# Designing an antibody Fv against a Glomus cerebriforme protein

Our target was a putative restriction endonuclease domain-containing protein from Glomus cerebriforme.

Target sequence: MPPLQPGEPDYPRVAPNFVVEIRSDSDSASRVHDKMLDWMIGGVDEAISIDPFTNIVKVYTRDLATNTVTCHEHHNCTRTTRIASQVLPGFVLSLYDILEV

Starting Fv, with each chain numbered sequentially: VH: DVQLQESGPSLVKPSQTLSLTCSVTGDSDGKLALSWIRKFPGNRLEYMGYVDHDDDTYYNPSLKSRISITRDTSKNQYYLDLNSVTTEDTATYYCANHETFYWGQGTLVTVSA VL: DIVLTQSPATLSVTPGNSVSLSCRASQSVGYNLHWYQQKSHESPRLLIKYAVILDSGIPSRFRGRGRGTRFRLSINSVETEDFGMYFCQQSENLPWTFGGGTKLEIK

The predicted pose of the binder on its target:
């Protein structure tokens, strides 16, 4: 439970602005893509999908000023690839424990 | 970036085979799946089929086995053959990246006696 | 085959006004619905992929929404370069199918 500052509202439902999904062997790439789009429509600001079977990482962002969704694909990712978050300052996603190459 | 350019004859006589080439340039992982699409006079679009990097193909049943889509990996070229054409096959023919939905510039083919 | 029905067939608009174009599918295509612009004598230009994703280099005044069978393309504050033909395409099933198009023209 995060501590509240005096006068700060309770943490009712500050939706996480950031989501990561790792494709499992029980999900098709298309099904994961649909989930990511559902999250983006639901108000998430950045969603990252990691596909360890194709080594593709997709970064979905939402421009808050225009409410448009974009998607950037990182191909040929390896365990040393690092993906910087656009919404969590200073956070960099490491693929080391996720990808096998 | 991958670029697509169609080429081939602009005029074909009825009953002949229409043969087109899509030339691919730019860096490809060798995993390109390529589609052919045509646009008729009057703006109706028809999906014709694809070939992928494993040489698996799909052909629209509407083309009744008149169609063949092949490729030559050594030349980075993809081919469309449409047999026994009629004037109803007059259209602008496009190749497109099956996965990215980017299209080539298109080439007009007129079928006329 | 999945039938895509676009409406209206023609949209007349004064530059600066906003418009919304419709595409309906005869059965669900999930998010597998894509929007193109095609101007006279040009190849189709991808605008929106997977119903909601703005393609790289496309102005943010274009926005897609929808899931399943009902889809819309919005253009906020239409510019003179936006006039032309717009069509939807589904990639849920083979063969891919295309809408009949909406012509956006100056009022």
């Amino acid at each position: 439970m995060p501590p509240l500052q005096p006068g700060e509202p309770d943490y009712p439902r500050v939706a996480p602005n950031f989501v990561v999904e790792i494709r499992s062997d029980s999900d098709s790439a298309s099904r994961v893509h649909d989930k990511m789009l559902d999250w983006m429509i639901g108000g998430v600001d950045e969603a990252i999908s990691i596909d360890p079977f194709t080594n593709i990482v997709k970064v979905y962002t939402r421009d808050l000023a225009t409410n448009t969704v974009t998607c950037h694909e990182h191909h040929n990712c390896t365990r040393t690839t690092r993906i910087a978050s656009q919404v969590l300052p200073g956070f960099v996603l490491s693929l080391y424990d996720i990808l096998e190459v | 970036d991958v670029q697509l350019q169609e080429s081939g004859p602009s005029l074909v006589k009825p009953s002949q085979t229409l043969s087109l080439t899509c030339s691919v340039t730019g860096d490809s992982d060798g995993k390109l799946a390529l589609s052919w699409i045509r646009k008729f006079p009057g703006n109706r679009l028809e999906y014709m089929g694809y070939v992928d990097h494993d040489d698996d193909t799909y052909y629209n049943p509407s083309l009744k086995s008149r169609i063949s889509i092949t490729r030559d990996t050594s030349k980075n070229q993809y081919y469309l053959d449409l047999n026994s054409v009629t004037t109803e096959d007059t259209a602008t023919y496009y190749c497109a990246n099956h996965e990215t939905f980017y299209w080539g510039q298109g080439t007009l083919v007129t079928v006329s006696a | 085959d999945i039938v895509l029905t676009q409406s209206p067939a023609t949209l007349s608009v004064t530059p600066g006004n906003s418009v919304s174009l419709s595409c309906r599918a005869s059965q669900s295509v999930g998010y597998n619905l894509h929007w193109y612009q095609q101007k006279s004598h040009e190849s189709p230009r991808l605008l929106i992929k997977y119903a909601v994703i703005l393609d790289s280099g496309i102005p943010s005044r274009f926005r897609g929404r929808g899931r399943g069978t009902r889809f819309r393309l919005s253009i906020n504050s239409v510019e003179t370069e936006d006039f032309g033909m717009y069509f939807c395409q589904q990639s849920e099933n083979l063969p891919w199918t295309f809408g009949g198009g909406t012509k956006l023209e100056i009022k």

Every structure and binding effect you will meet here was a computer prediction, not a measurement.

## Step 1: Light-chain positions 31, 52 and 54

Following serine in place of light-chain Tyr31, histidine in place of Val52 and phenylalanine in place of Leu54, predicted binding was sharply reduced. In the parent, meaning the best design so far, Tyr31 lay against the target's helical Asp34, Leu37 and Asp38 and hydrogen-bonded to Asp38. Val52 touched the target's Leu37 and Ile41, while Leu54 rested on Thr68 and made a backbone-to-backbone hydrogen bond with strand residue Val69. The variant had no reliable pose, and we could not single out one substitution.

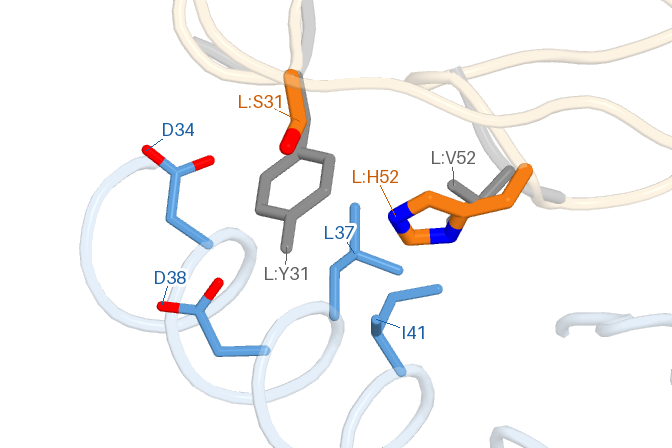
Light-chain serine 31 and histidine 52, overlaid on the parent's pose near target Asp34, Leu37, Asp38 and Ile41, with old side chains gray, new ones orange and target residues blue. Each close-up shows one of several predicted models, with close polar atoms joined by dashes; the text follows the consensus of the predictions, so the two can differ.

## Step 2: Light-chain position 31

With arginine in place of light-chain Tyr31, in CDR-L1, the computed verdict was much worse binding. You might have expected a positive charge to suit the target's Asp34 and Asp38, but no convincing complex emerged. Perhaps a flexible, charged side chain could not cover Leu37 as the flat ring had.

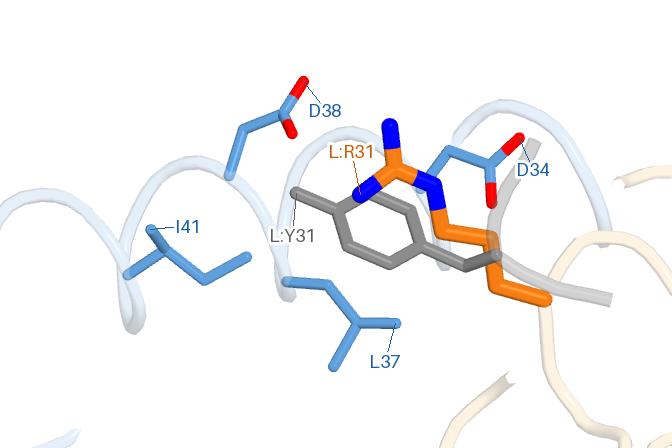
Light-chain arginine 31 beside target Asp34, Leu37, Asp38 and Ile41.

## Step 3: Light-chain position 31

What happened with serine alone in place of light-chain Tyr31? Predicted binding fell steeply, and the pose was again uncertain. So this substitution from step 1 was damaging by itself. Serine kept a hydroxyl, but presumably had neither the reach nor the surface to meet the target helix.

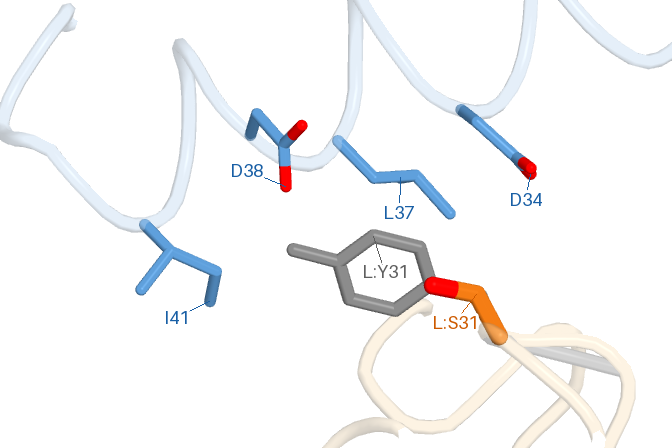
Light-chain serine 31, overlaid on the parent's pose near target Asp34, Leu37, Asp38 and Ile41.

## Step 4: Light-chain position 52

The variant with leucine in place of light-chain Val52, in CDR-L2, was predicted to be a worse binder than the parent. Leucine still touched the target's Leu37 and Ile41, and light-chain Asn32 gained a hydrogen bond to target Ser30. But light-chain Leu54 lost contact with target Thr68. Leucine branches farther from the backbone than valine, and that shape may have nudged the loop.

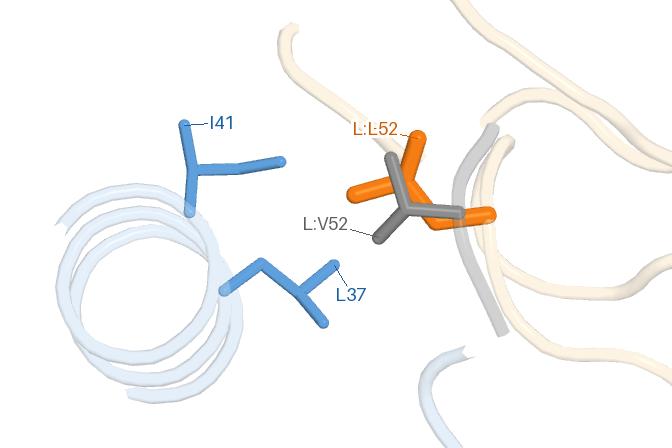
Light-chain leucine 52 beside target Leu37 and Ile41.

## Step 5: Light-chain positions 31, 52 and 54

Given glutamate in place of light-chain Tyr31, lysine in place of Val52 and isoleucine in place of Leu54, the modelled hold on the target loosened greatly. There was no dependable pose to inspect. Glutamate would have faced the target's two aspartates, and lysine its hydrophobic Leu37 and Ile41. Either could have hurt, and the effect of isoleucine was inseparable from theirs.

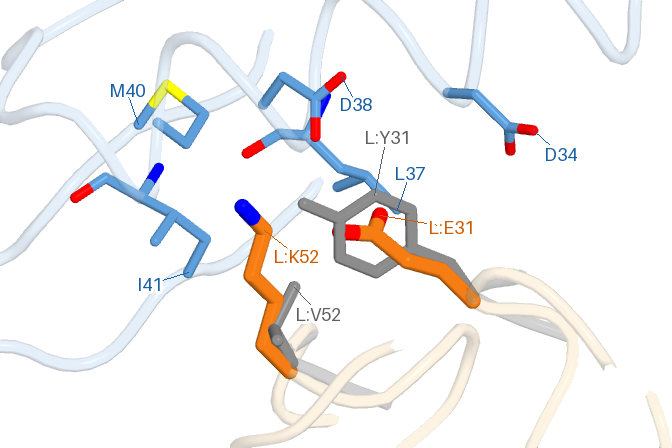
Light-chain glutamate 31 and lysine 52, overlaid on the parent's pose near target Asp34, Leu37, Asp38 and Ile41.

## Step 6: Light-chain position 31

When glycine was introduced in place of light-chain Tyr31, the predicted verdict was severe impairment. Glycine offered no side chain to cover the target helix or bond to Asp38, and the Fv could not be placed with confidence. Together with arginine and serine, this suggested that the ring mattered. Our parent was still the starting design.

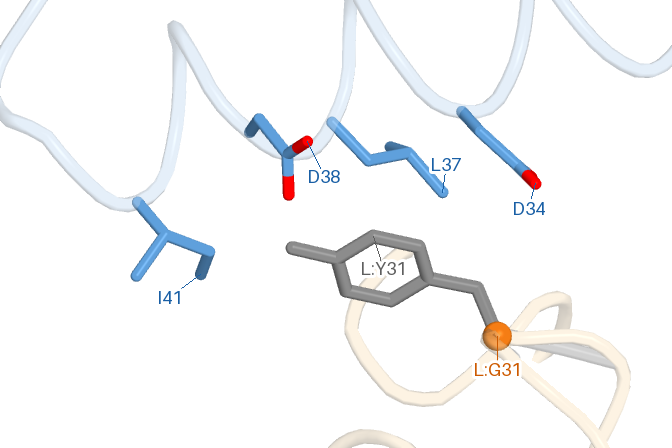
Light-chain glycine 31, overlaid on the parent's pose near target Asp34, Leu37, Asp38 and Ile41.

## Step 7: Light-chain position 53

Following tyrosine in place of light-chain Ile53, predicted binding was greatly reduced. This CDR-L2 isoleucine had nestled between Leu37 on the target's helix and Val69, Thr70 and Cys71 on its strand. Tyrosine gave no trustworthy pose, and I would infer that its ring was too bulky for that space.

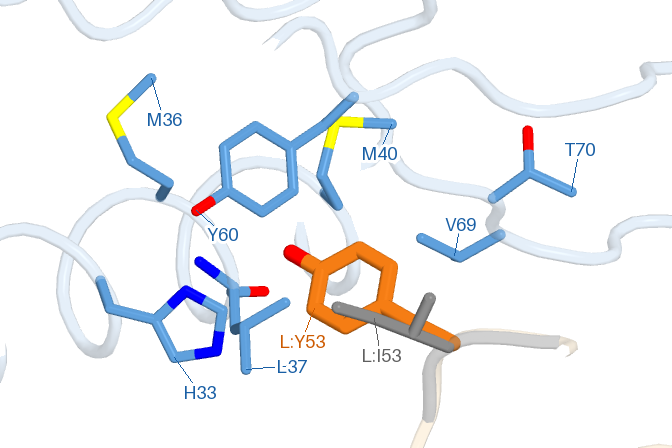
Light-chain tyrosine 53, overlaid on the parent's pose near target Leu37, Tyr60, Val69 and Thr70.

## Step 8: Light-chain positions 31, 53 and 55

With phenylalanine in place of light-chain Tyr31, leucine in place of Ile53 and glutamate in place of Asp55, the computed verdict was improved binding. Phe31 gave up the hydrogen bond to target Asp38, but kept the ring's packing and added Ile41. Leu53 kept isoleucine's partners and also reached target Tyr60. Position 55 had no lasting contact before or after, and light-chain Val52 now only grazed the target.

Broader hydrophobic packing was a plausible explanation, though no single substitution could take the credit. All three went into the new parent.

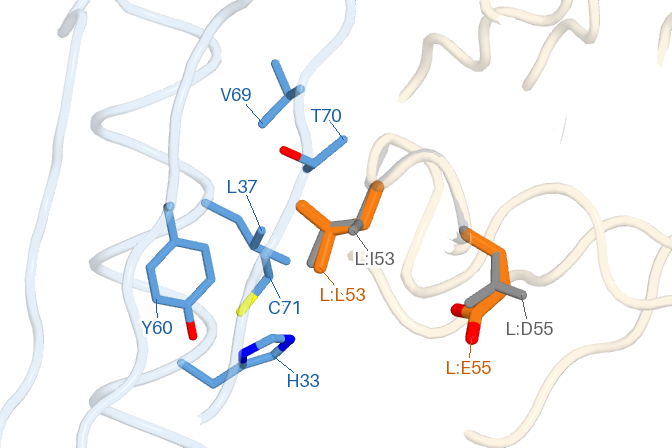
Light-chain leucine 53 and glutamate 55, shown with target Leu37, Tyr60, Val69, Thr70 and Cys71.

## Step 9: Light-chain position 53

What happened with glutamine in place of light-chain Leu53 was that predicted binding plunged. No well-defined complex remained. Glutamine is close to leucine in size, so polarity was the likelier problem: its amide would have been costly to bury beside the target's Leu37 and Val69.

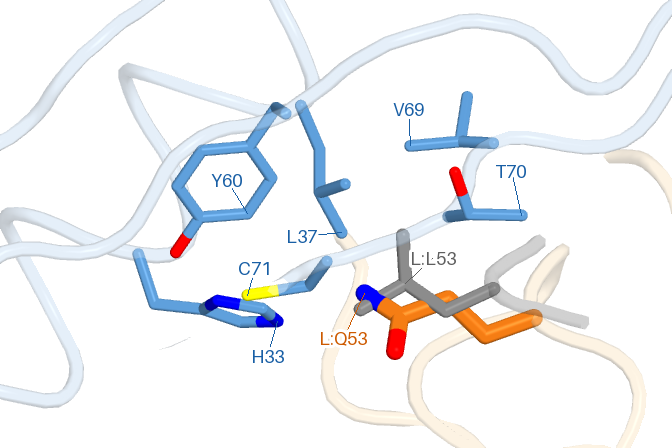
Light-chain glutamine 53 beside target Leu37, Tyr60, Val69, Thr70 and Cys71.

## Step 10: Light-chain position 53

The variant with phenylalanine in place of light-chain Leu53 was predicted to be a far worse binder than the parent. Its pose was also unreliable. Notice that phenylalanine is hydrophobic and lacks tyrosine's hydroxyl, yet fared badly too. The gap between the target's helix and strand seemed to need a side chain both nonpolar and compact.

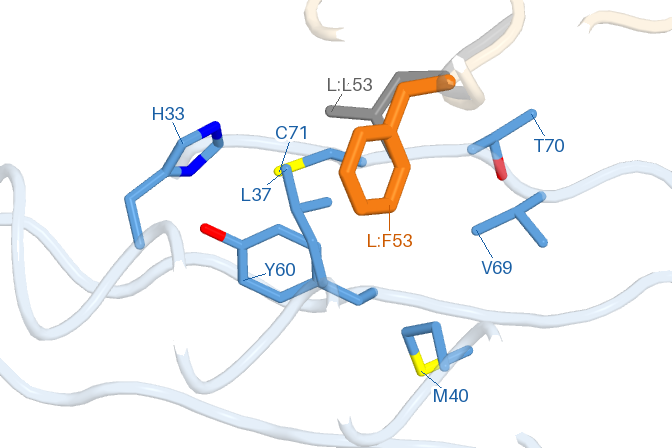
Light-chain phenylalanine 53, overlaid on the parent's pose near target Leu37, Tyr60, Val69 and Cys71.

## Step 11: Light-chain position 50

Given arginine in place of light-chain Tyr50, in CDR-L2, the modelled hold on the target loosened. Tyrosine had leaned on target His33. Arginine kept that contact, added Leu37 and formed a salt bridge with Asp34, while light-chain Leu53 lost target Tyr60. Those gains did not explain the decline. Possibly a long, positive side chain was an awkward neighbour for the histidine.

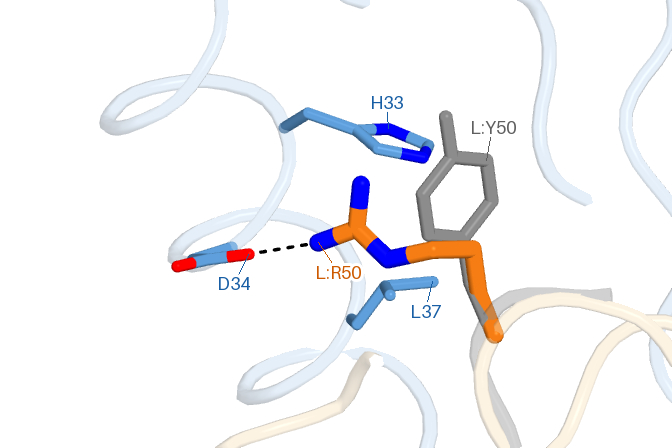
Light-chain arginine 50 beside target His33, Asp34 and Leu37.

## Step 12: Light-chain positions 31, 52 and 53

When we had tyrosine in place of light-chain Phe31, isoleucine in place of Val52 and isoleucine in place of Leu53, the predicted verdict was impairment. Yet the contacts looked fine. Tyr31 kept its packing and regained the hydrogen bond to target Asp38, Ile52 settled against Leu37 and Ile41, and Ile53 kept all of leucine's partners. Nothing there accounted for the loss, and the step 8 design remained the parent.

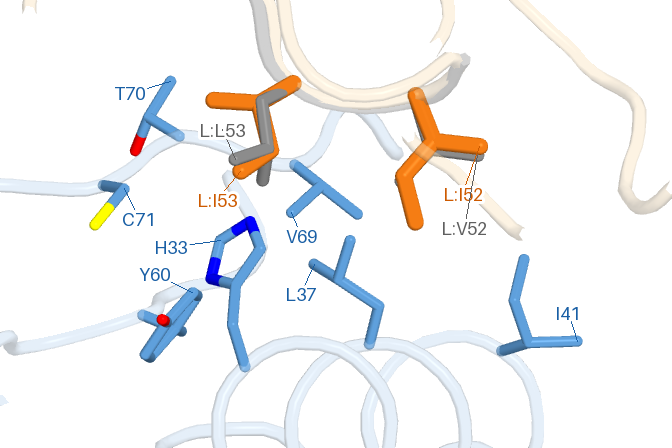
Light-chain isoleucines 52 and 53, shown with target Leu37, Ile41, Tyr60, Val69 and Cys71.

## Step 13: Light-chain position 52

Following isoleucine alone in place of light-chain Val52, predicted binding was enhanced. Where valine had only brushed the target, isoleucine packed against Leu37 and Ile41. Light-chain Arg63, in the framework, also gained a hydrogen bond to the backbone of target Asn67.

Why isoleucine, when leucine had hurt an earlier parent? It keeps valine's branch near the backbone while adding a carbon, so it probably gained reach without disturbing the loop. Ile52 was carried forward.

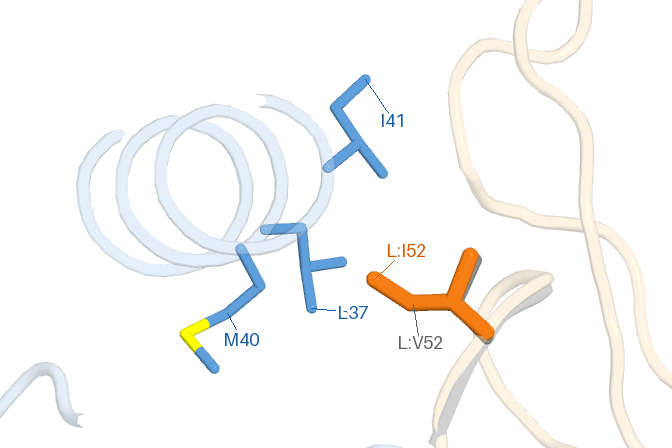
Light-chain isoleucine 52 beside target Leu37, Met40 and Ile41.

## Step 14: Light-chain position 50

With aspartate in place of light-chain Tyr50, the computed verdict was improved binding. Ring packing on target His33 gave way to a hydrogen bond, and a short carboxylate is a natural partner for histidine. That may be why aspartate helped where arginine had not. Light-chain Leu53 lost target Tyr60 with both, so that contact was unlikely to be decisive. Asp50 joined the parent.

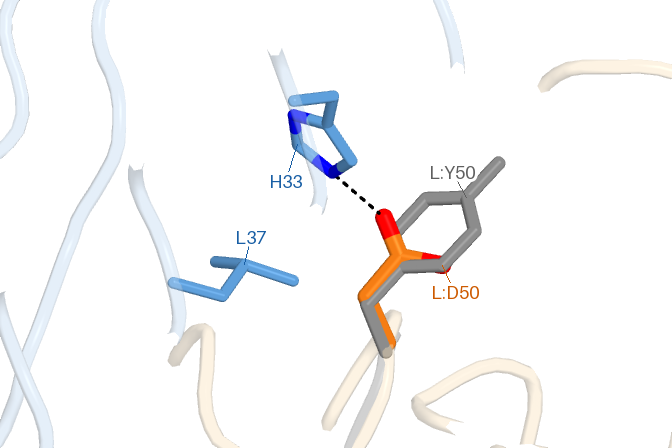
Light-chain aspartate 50 beside target His33 and Leu37.

## Step 15: Light-chain position 53

What happened with isoleucine in place of light-chain Leu53 was that predicted binding stayed about level. Isoleucine kept the target's Leu37, Thr70 and Cys71, while the contact with Val69 passed to light-chain Ile52. The parent kept leucine.

Think back to step 12. Ile52 alone had helped and Ile53 now looked neutral, so suspicion fell on tyrosine at 31, although that exchange was never isolated.

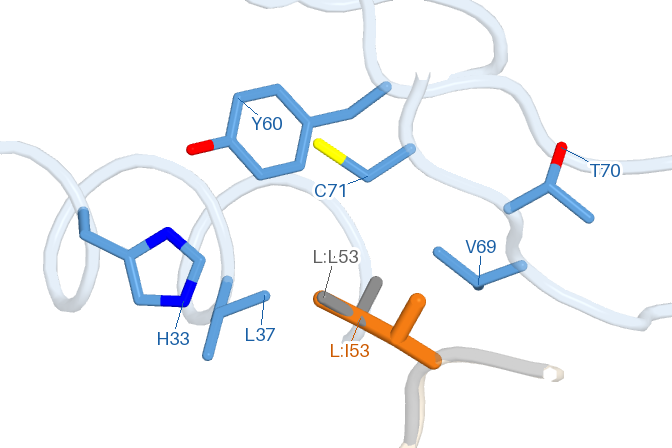
Light-chain isoleucine 53 beside target Leu37, Val69, Thr70 and Cys71.

## Step 16: Light-chain position 54

The variant with lysine in place of light-chain Leu54 was predicted to be about as good a binder as the parent. Lysine kept the packing on target Thr68 and the backbone bond to Val69, and added Thr70, while light-chain Arg63 lost Thr68. This CDR-L2 position probably worked largely through its backbone. The parent stayed as it was.

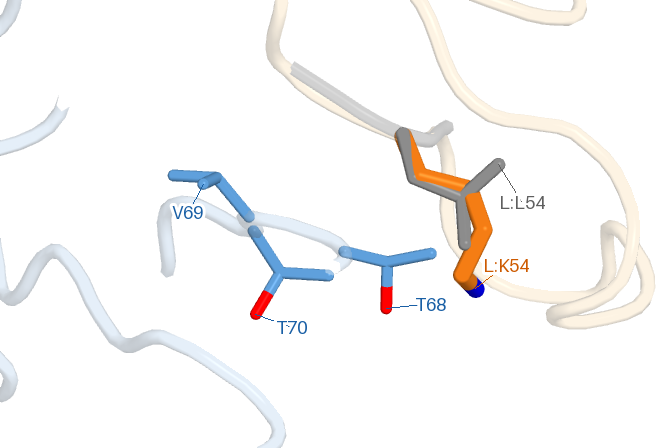
Light-chain lysine 54 beside target Thr68, Val69 and Thr70.

## What this target wanted

The best design came from step 14 and carried light-chain Phe31, Asp50, Ile52, Leu53 and Glu55. It was predicted to bind far better than the start, with a confidently modelled interface.

Final sequence: VH: DVQLQESGPSLVKPSQTLSLTCSVTGDSDGKLALSWIRKFPGNRLEYMGYVDHDDDTYYNPSLKSRISITRDTSKNQYYLDLNSVTTEDTATYYCANHETFYWGQGTLVTVSA VL: DIVLTQSPATLSVTPGNSVSLSCRASQSVGFNLHWYQQKSHESPRLLIKDAILLESGIPSRFRGRGRGTRFRLSINSVETEDFGMYFCQQSENLPWTFGGGTKLEIK

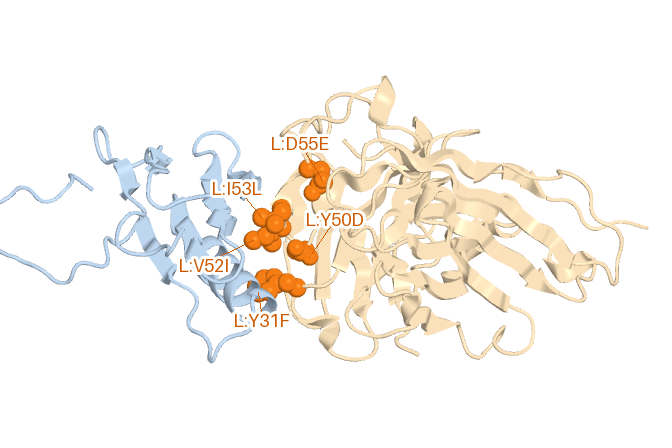
The whole final complex, with the target pale blue, the binder pale orange and side chains that differ from the start as orange spheres.

So what should you take away? The light chain carried the modelled interface, and the heavy chain was never varied. The predictions favored an aromatic ring at light-chain 31, probably phenylalanine, over the target's Asp34, Leu37, Asp38 and Ile41. They favored aspartate at 50 facing His33, isoleucine at 52 against Leu37 and Ile41, and leucine or isoleucine at 53 between helix and strand. Position 54 accepted leucine or lysine, with its backbone bonded to Val69.

Framework residues, left untested, completed the interface: light-chain Ser60 touched target Thr66, Arg63 engaged Asn67 and Thr68, and Arg67 formed a salt bridge with Asp38.

The predictions disfavored small or charged residues at light-chain 31, arginine at 50, leucine at 52, and aromatic rings or glutamine at 53. Above all, they favored closely fitting hydrophobic side chains around the target's Leu37, and an extra hydrogen bond or salt bridge was no guarantee of improvement.